The starting design is a 78-residue minibinder of three helices, set against a bacterial bleomycin resistance protein. Every structure and outcome here is computed, and none is measured.

Target sequence: MRDFRDAKLMAKTLRQALADRDISLTHSETLEIVARQFGLEQWNILSAKIDAAGAPRSAIGIEPPMPIFRIFSVEKAMEFYCDFLGFHLDWEHRFGENFPLYCQVSRDGMALHLSEHSGDASPGAKAFVRVANVRAYHAELAGKDYRYMKPGVEEAPWGLEMTVIDPFSNRIVFCEQR

Starting binder: SEQLAIEIRGQVASAEEQLRKARKPRHKRKWRRLAEAGRELLRAVENGDGTEAELAERIQRHKRQFIHLMAEVHPARQ

Predicted complex (target, then binder):
């Protein structure tokens, strides 16, 4: 059982678990159930305790983004993101034979969408991504002998950076912040 | 137009295939609703119920809903 400061996450998880069993509750109903699990009669009482404890997350609840990168070759994209960068292909889809591919790749909870659809993204996108150990990642990439790029590690006042460039001019800056 | 009909037919077929594969009741409900919305939109395209721009926008919105649900069903690798 989590701490009361995790109450919104507990409600989200409970609602999803019940929905998976074909039991539908509103978000409000679920919050009231969680409040009672902590011995409080109402959600607004628990919510006030969370606010007093200094829970910093806003009601908007922005989550980590999933950037959409424009690609022009599925083979080259898979070679770069999966074979080179070590991302996992979570799923891929075409809406018909010879239609543009759309896919999701991920690693360590970071997800990207890669799209051959002309309206989904412009080429040349750039993402800044924090990593715990950029030198370890650099060593992994150096061991793979990728023919088209050998990224280096650069020192900056804010940390260590490694920039990779895909075949479509999209870039990722992996930064280990000091 | 024929191009719009081709696009929405592919999206309907895609949603119906995902409905057949779905195991969780929550996912089955969402795929079913998306397939139903797609079939309604196909009828609108075939009947000319709307301008080309309006129908194209609805088809794009349906495509985005499909992609969103795929991401929900197949979460990122941790």
């Amino acid at each position: 059982m989590r701490d009361f400061r995790d109450a919104k996450l507990m409600a989200k998880t409970l609602r999803q678990a019940l929905a998976d069993r074909d039991i539908s509750l509103t978000h409000s109903e679920t919050l009231e159930i969680v409040a009672r699990q902590f011995g409080l009669e109402q959600w607004n009482i628990l919510s006030a305790k969370i606010d007093a404890a200094g829970a910093p997350r806003s009601a908007i609840g922005i989550e980590p983004p999933m950037p959409i990168f424009r690609i022009f070759s599925v083979e080259k994209a898979m070679e770069f993101y999966c074979d080179f960068l070590g991302f996992h292909l979570d799923w891929e889809h075409r809406f018909g034979e010879n239609f543009p591919l759309y896919c999701q790749v991920s690693r360590d909870g970071m997800a990207l969408h890669l799209s051959e659809h002309s309206g989904d993204a412009s080429p040349g996108a750039k993402a800044f991504v924090r990593v715990a150990n950029v030198r370890a990642y650099h060593a992994e990439l150096a061991g793979k002998d990728y023919r088209y790029m050998k990224p280096g590690v650069e020192e900056a006042p804010w940390g260590l950076e490694m920039t990779v460039i895909d075949p479509f001019s999209n870039r990722i800056v992996f930064c280990e912040q000091r | 137009s024929e191009q719009l009909a081709i696009e929405i037919r592919g999206q309907v077929a895609s949603a119906e295939e995902q409905l057949r594969k779905a195991r969780k009741p929550r996912h089955k409900r969402k795929w079913r609703r998306l397939a139903e919305a797609g079939r309604e939109l196909l009828r609108a395209v075939e009947n000319g119920d709307g301008t080309e721009a309006e129908l194209a926008e609805r088809i794009q919105r349906h495509k985005r809903q499909f992609i969103h649900l795929m991401a929900e069903v197949h979460p990122a690798r941790q």

The binder's third helix lays K63, F66, I67 and M70 across an aromatic patch of the target: strand residues W91, H93 and Y102, and loop residue F95. From the first helix, binder Q11 and S14 also meet F95. The binder's tail reaches target W91 and Q104 through H74, and target H88, S106 and G109 through R77. Elsewhere, binder K24 and R26 form salt bridges with target D20.

## Design 1

Q: Binder F66 rests against target H93 and F95, and binder M70 against target W91. What happens with F66N and M70F?

A: The result is a large predicted loss, and the binder cannot be placed with confidence. Small, polar asparagine may cover the target's rings poorly, but either substitution could be responsible.

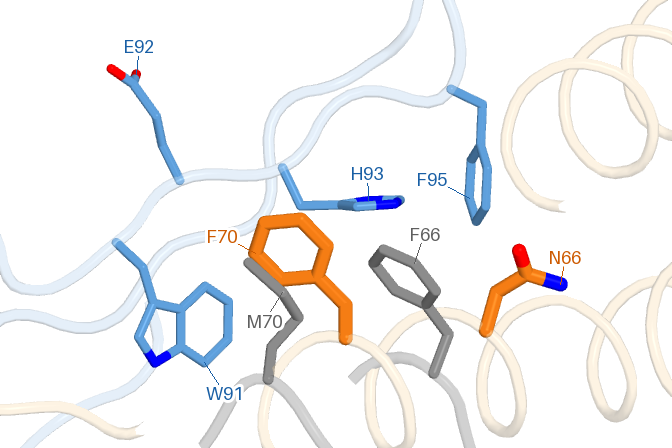
F66N and M70F, old side chains in gray and new in orange, with target W91, H93 and F95 in blue. Here and below, any dashes link polar atoms that lie close in one sampled model; some don't hold up in repeat predictions, and the text doesn't count them.

## Design 2

Q: Binder I67, in the third helix, touches target Y102. What does I67F do?

A: It brings a predicted gain and becomes the running best. F67 keeps target Y102 and adds W91, H93 and F95. The broad ring probably fills an aromatic hollow that isoleucine only partly occupies.

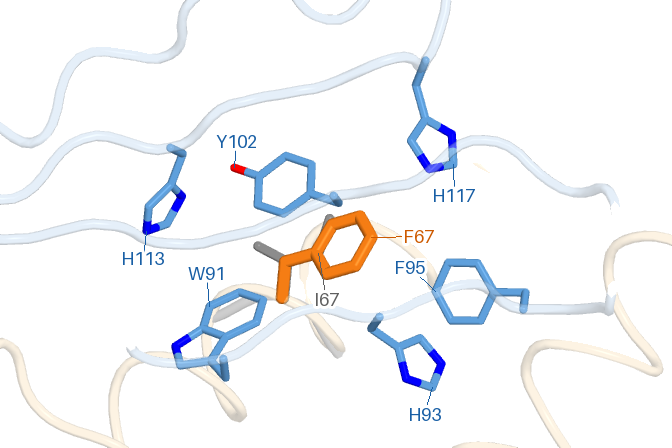
I67F among target W91, H93, F95 and Y102.

## Design 3

Q: Binder S14 hydrogen-bonds to target H93 and touches F95, while binder F67 spans the aromatic patch. How do S14N and F67I fare?

A: They give a large predicted loss, with no reliable placement. Restoring isoleucine presumably surrenders the earlier gain, and asparagine may fit badly in the serine's space.

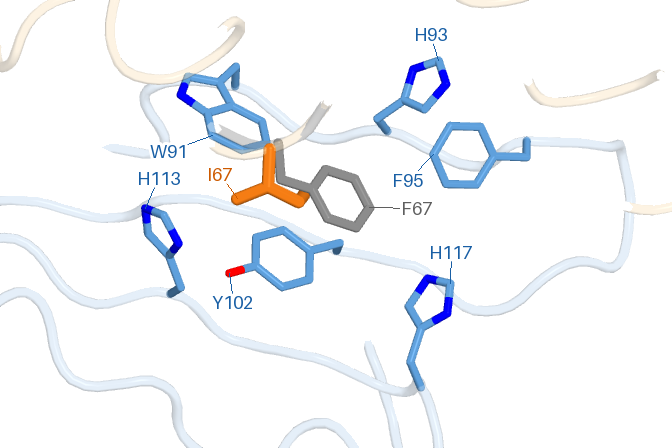
F67I, laid onto the earlier design's pose, with target W91, H93, F95 and Y102.

## Design 4

Q: Binder S14 meets target H93 and F95. Binder R77 lies against target H88, its backbone hydrogen-bonding to S106 and G109. What about S14R with R77E?

A: The predicted loss is large, and the binder's position becomes uncertain. Arginine may crowd the serine's site, though the charge reversal in the tail could also matter.

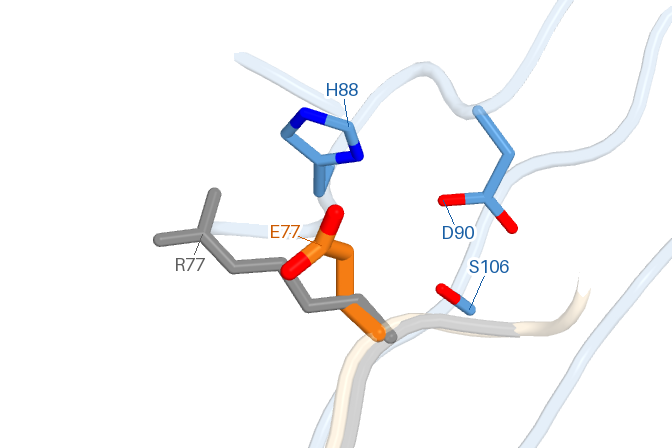
R77E beside target H88, D90 and S106.

## Design 5

Q: Binder F66 covers target H93 and F95, and the terminal Q78 grazes target D108 and G109. What follows from F66N and Q78H?

A: A large predicted loss follows, without a dependable model of the complex. F66N is shared with design 1, which points toward the missing ring, although neither design isolates it.

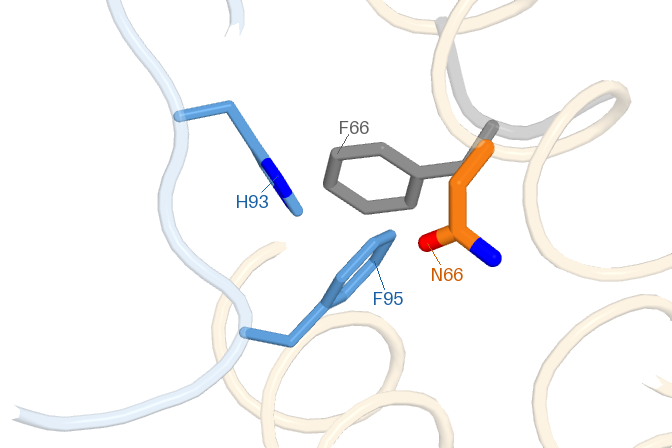
F66N beside target H93 and F95.

## Design 6

Q: Binder K63 lies along target F95 and H117, hydrogen-bonding to the latter, and binder M70 meets target W91. How do K63R and M70I compare with the running best?

A: Together they cause a large predicted loss. Both new residues keep their neighbours, and binder A71 now meets target W91, but the hydrogen bond to H117 is gone. That may matter, or branched isoleucine may fit W91 less well than flexible methionine.

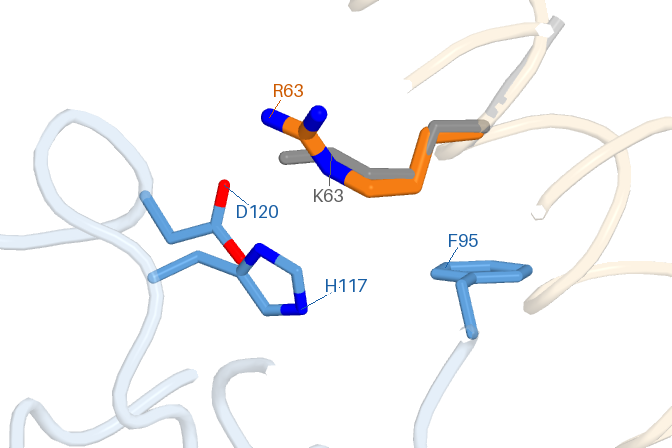
K63R with target F95, H117 and D120.

## Design 7

Q: Binder E7, in the first helix, brushes target F99, and binder R77 engages target H88, S106 and G109. What comes of E7G and R77H?

A: The prediction is essentially unchanged, and the running best stays. G7 has no lasting contact, H77 keeps the arginine's interactions, and binder A76 settles against target G109. Hydrogen bonds made through the backbone plausibly have little need of arginine.

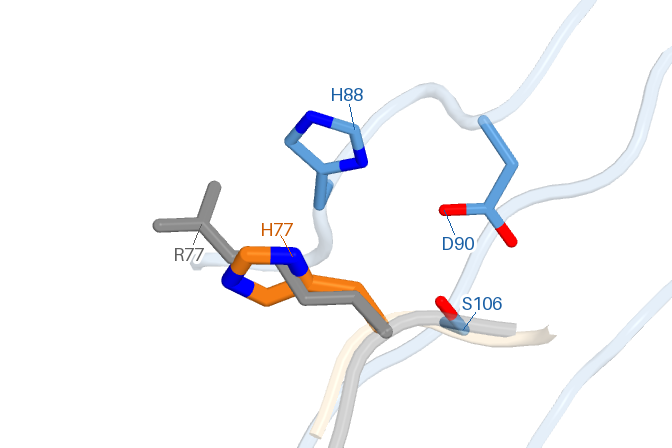
R77H beside target H88, D90 and S106.

## Design 8

Q: Binder F67 contacts target W91, H93, F95 and Y102, and binder R77 holds the tail at target H88, S106 and G109. What do F67M and R77Q yield?

A: They yield a predicted loss. Q77 preserves the tail's contacts, whereas M67 no longer reaches target H93, suggesting that methionine fills the hollow less completely.

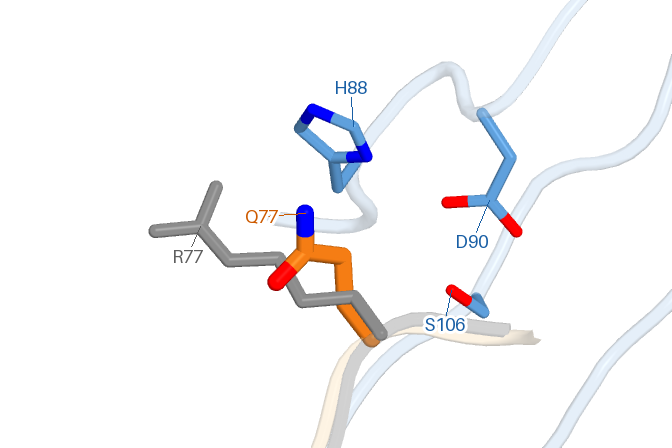
R77Q with target H88, D90 and S106.

## Design 9

Q: Binder F66 sits against target H93 and F95. What is the effect of F66L alone?

A: This single substitution causes a large predicted loss and leaves the binding arrangement unresolved. Leucine is hydrophobic too, so the site seems to need the size or flat face of phenylalanine.

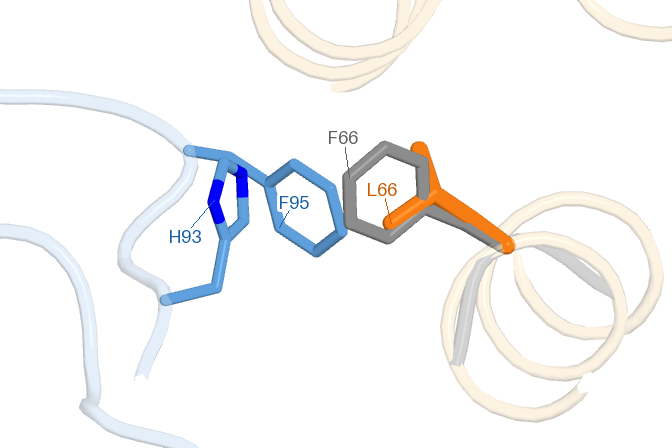
F66L, laid onto the earlier design's pose, with target H93 and F95.

## Design 10

Q: Binder F67 lies among target W91, H93, F95 and Y102. What happens when F67Y adds a hydroxyl?

A: The outcome is a large predicted loss. Y67 gains a hydrogen bond to target H117 but loses contact with H93. Accommodating the hydroxyl may shift the ring and strip away water at a cost the new bond does not repay.

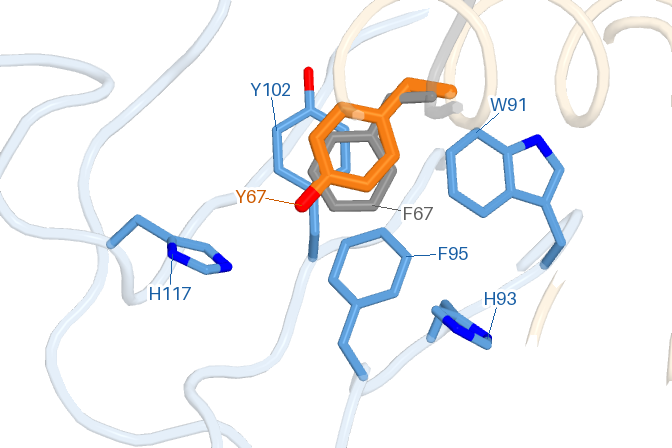
F67Y among target W91, H93, F95, Y102 and H117.

## Design 11

Q: Binder F67 spans the aromatic patch, and A76 in the tail skims target D90, Q104, S106 and A111. How do F67Q and A76V fare?

A: The pair produces a large predicted loss. V76 meets target G109 and A111, but Q67 retains only target Y102, and binder K63 stops lying against target H117. Reduced aromatic packing is the likelier cause, though valine may contribute.

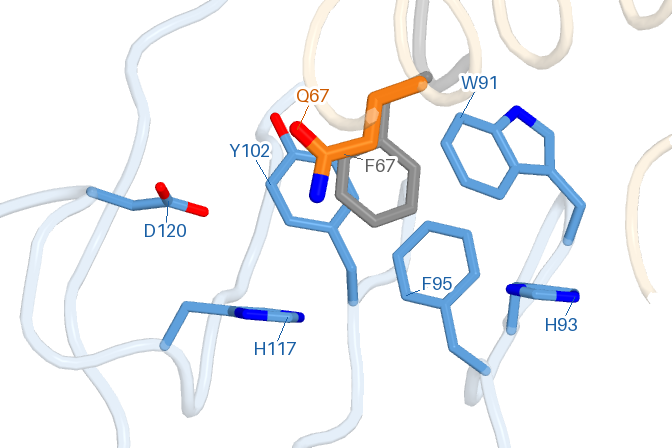
F67Q with target W91, H93, F95, Y102 and H117.

## Design 12

Q: Binder A71, in the third helix, lightly touches target W91, Q104 and H113, while binder R77 meets target H88, S106 and G109. What about A71L with R77Y?

A: A large predicted loss results. L71 reaches target M66, and the backbone of binder H74 bonds to target W91. Y77 leaves target H88 and S106 to lie against D108 and G109, hydrogen-bonding to the latter's backbone. The added bulk at either site may push the tail into a poorer position.

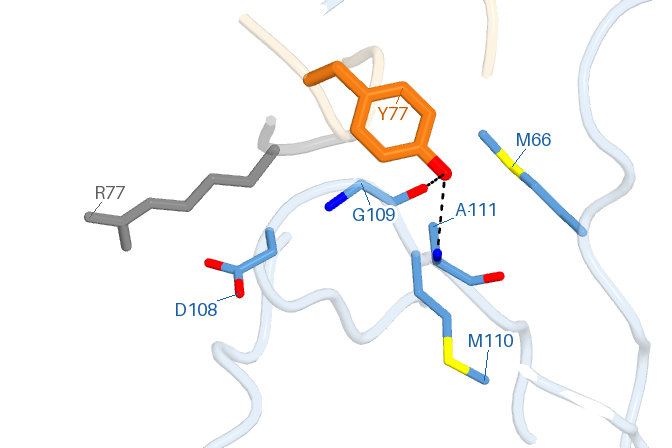
R77Y, with the old binder laid onto the new pose, near target M66, D108 and G109.

## Design 13

Q: Binder R77 leans on target H88 and bonds through its backbone to S106 and G109. What does R77Q do alone?

A: It makes no appreciable predicted difference and is not carried forward. Q77 keeps target H88 and S106, though the G109 bond drops out. The loss in design 8 therefore probably comes from F67M.

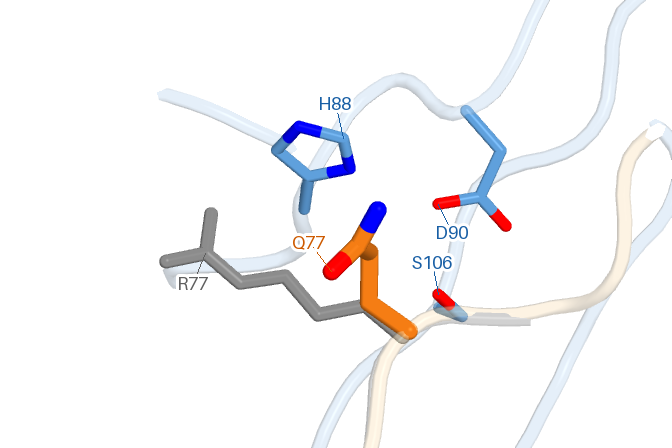
R77Q beside target H88, D90 and S106.

## Design 14

Q: Binder M70 rests on target W91. What comes of M70W?

A: The predicted loss is large. W70 touches target H93 as well as W91, but binder R77 loses its backbone bond to target S106. The bulky ring may prop the helix up and disturb the tail.

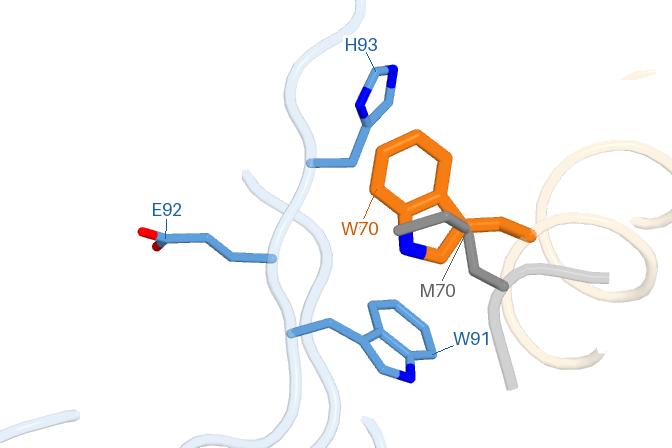
M70W with target W91, E92 and H93.

## Design 15

Q: Binder P75, in the tail, makes only glancing contact with target D90 and Q104. How does P75G fare?

A: It gives a predicted loss. G75 merely brushes target W91 and Q104, so the contacts offer little explanation. Proline may hold the tail in a shape that flexible glycine cannot maintain.

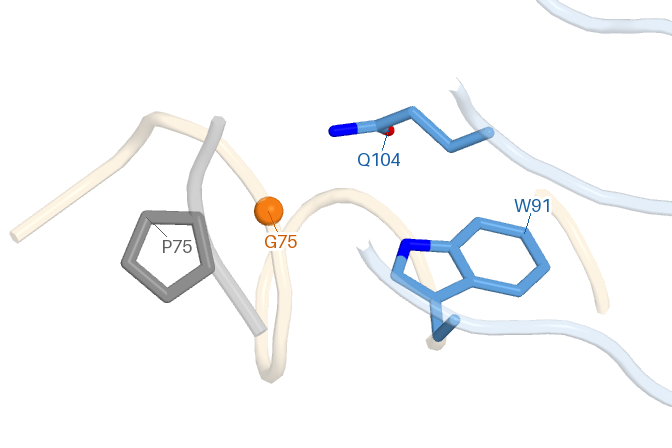
P75G near target W91 and Q104.

## Design 16

Q: Binder G10, in the first helix, grazes target F95, and binder K63 touches F95 and hydrogen-bonds to target H117. What follows from G10A and K63R?

A: A predicted gain makes this the running best, with both substitutions joining I67F. A10 nestles against target F95 and F99, R63 keeps the lysine's interactions, and binder F67 now reaches target H117. Alanine may fill a gap and steady the helix, but neither substitution is tested alone. Since R63 is acceptable here, suspicion in design 6 shifts toward M70I.

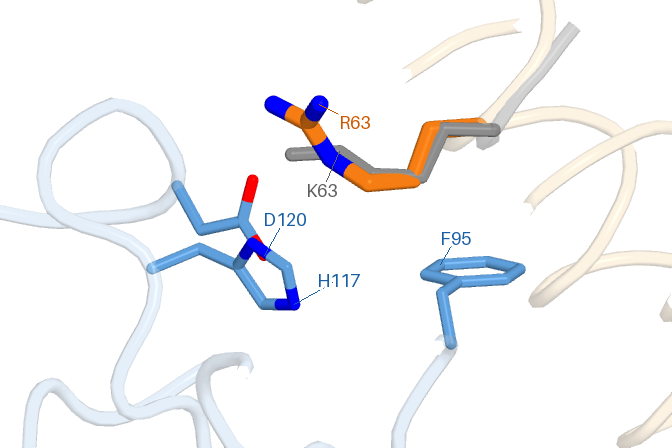
K63R beside target F95, H117 and D120.

## Design 17

Q: Binder Q11 lies against target F95, while binder A37, in the second helix, has no persistent target contact. What do Q11L and A37L do?

A: They bring a large predicted loss that the contacts do not explain: L11 still meets target F95, and L37 stays out of the interface. Either leucine might alter how the binder's own helices fit together.

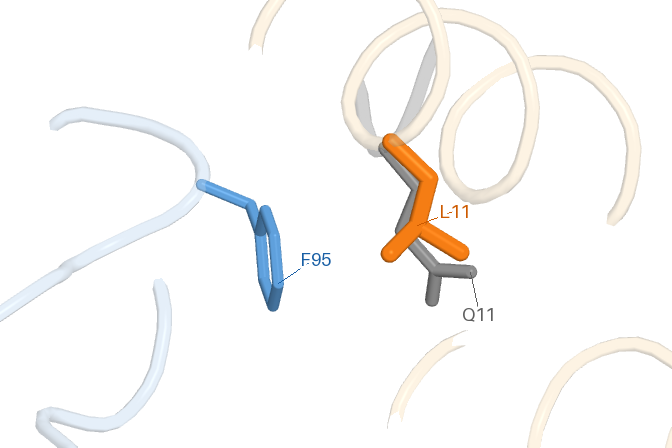
Q11L beside target F95.

## What the predictions favor

The overall best is design 16, which carries G10A, K63R and I67F. It has a confidently modelled interface and a large predicted gain over the start.

Final binder: SEQLAIEIRAQVASAEEQLRKARKPRHKRKWRRLAEAGRELLRAVENGDGTEAELAERIQRHRRQFFHLMAEVHPARQ

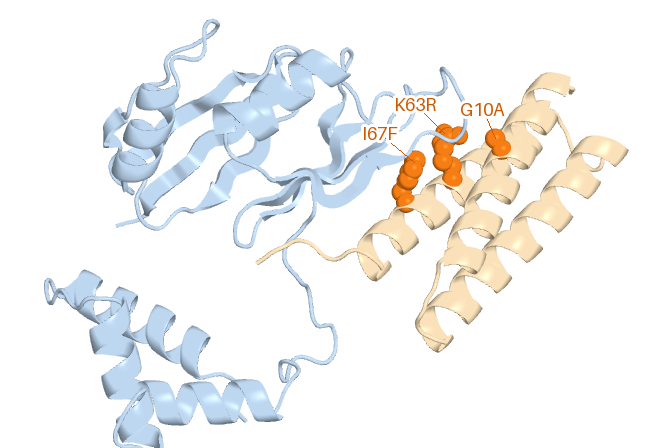
The final complex, with the target in pale blue, the binder in pale orange and the side chains from G10A, K63R and I67F as orange spheres.

The predictions favor a close fit to the target's aromatic patch of W91, H93, F95 and Y102, centred on phenylalanines at binder positions 66 and 67, with flexible M70 against target W91. Around target F95, they favor the binder's small A10 and S14, together with Q11 and a long side chain at 63 that can hydrogen-bond to target H117. In the final model, binder Q60 also bonds to the backbone of target G119, and binder R64 to target Y102, though neither position is varied.

In the binder's tail, H74 and R77 supply backbone hydrogen bonds, proline is preferred to glycine at 75, and position 77 accepts histidine or glutamine as well as arginine.

The predictions argue against leucine at binder position 66, tyrosine at 67 and tryptophan at 70, and prefer phenylalanine to isoleucine at 67. Less certainly, because the substitutions come in pairs, they disfavor asparagine at 66, methionine or glutamine at 67, and larger residues at 14 and 71. On this surface, an added contact seems to help only when the existing fit survives.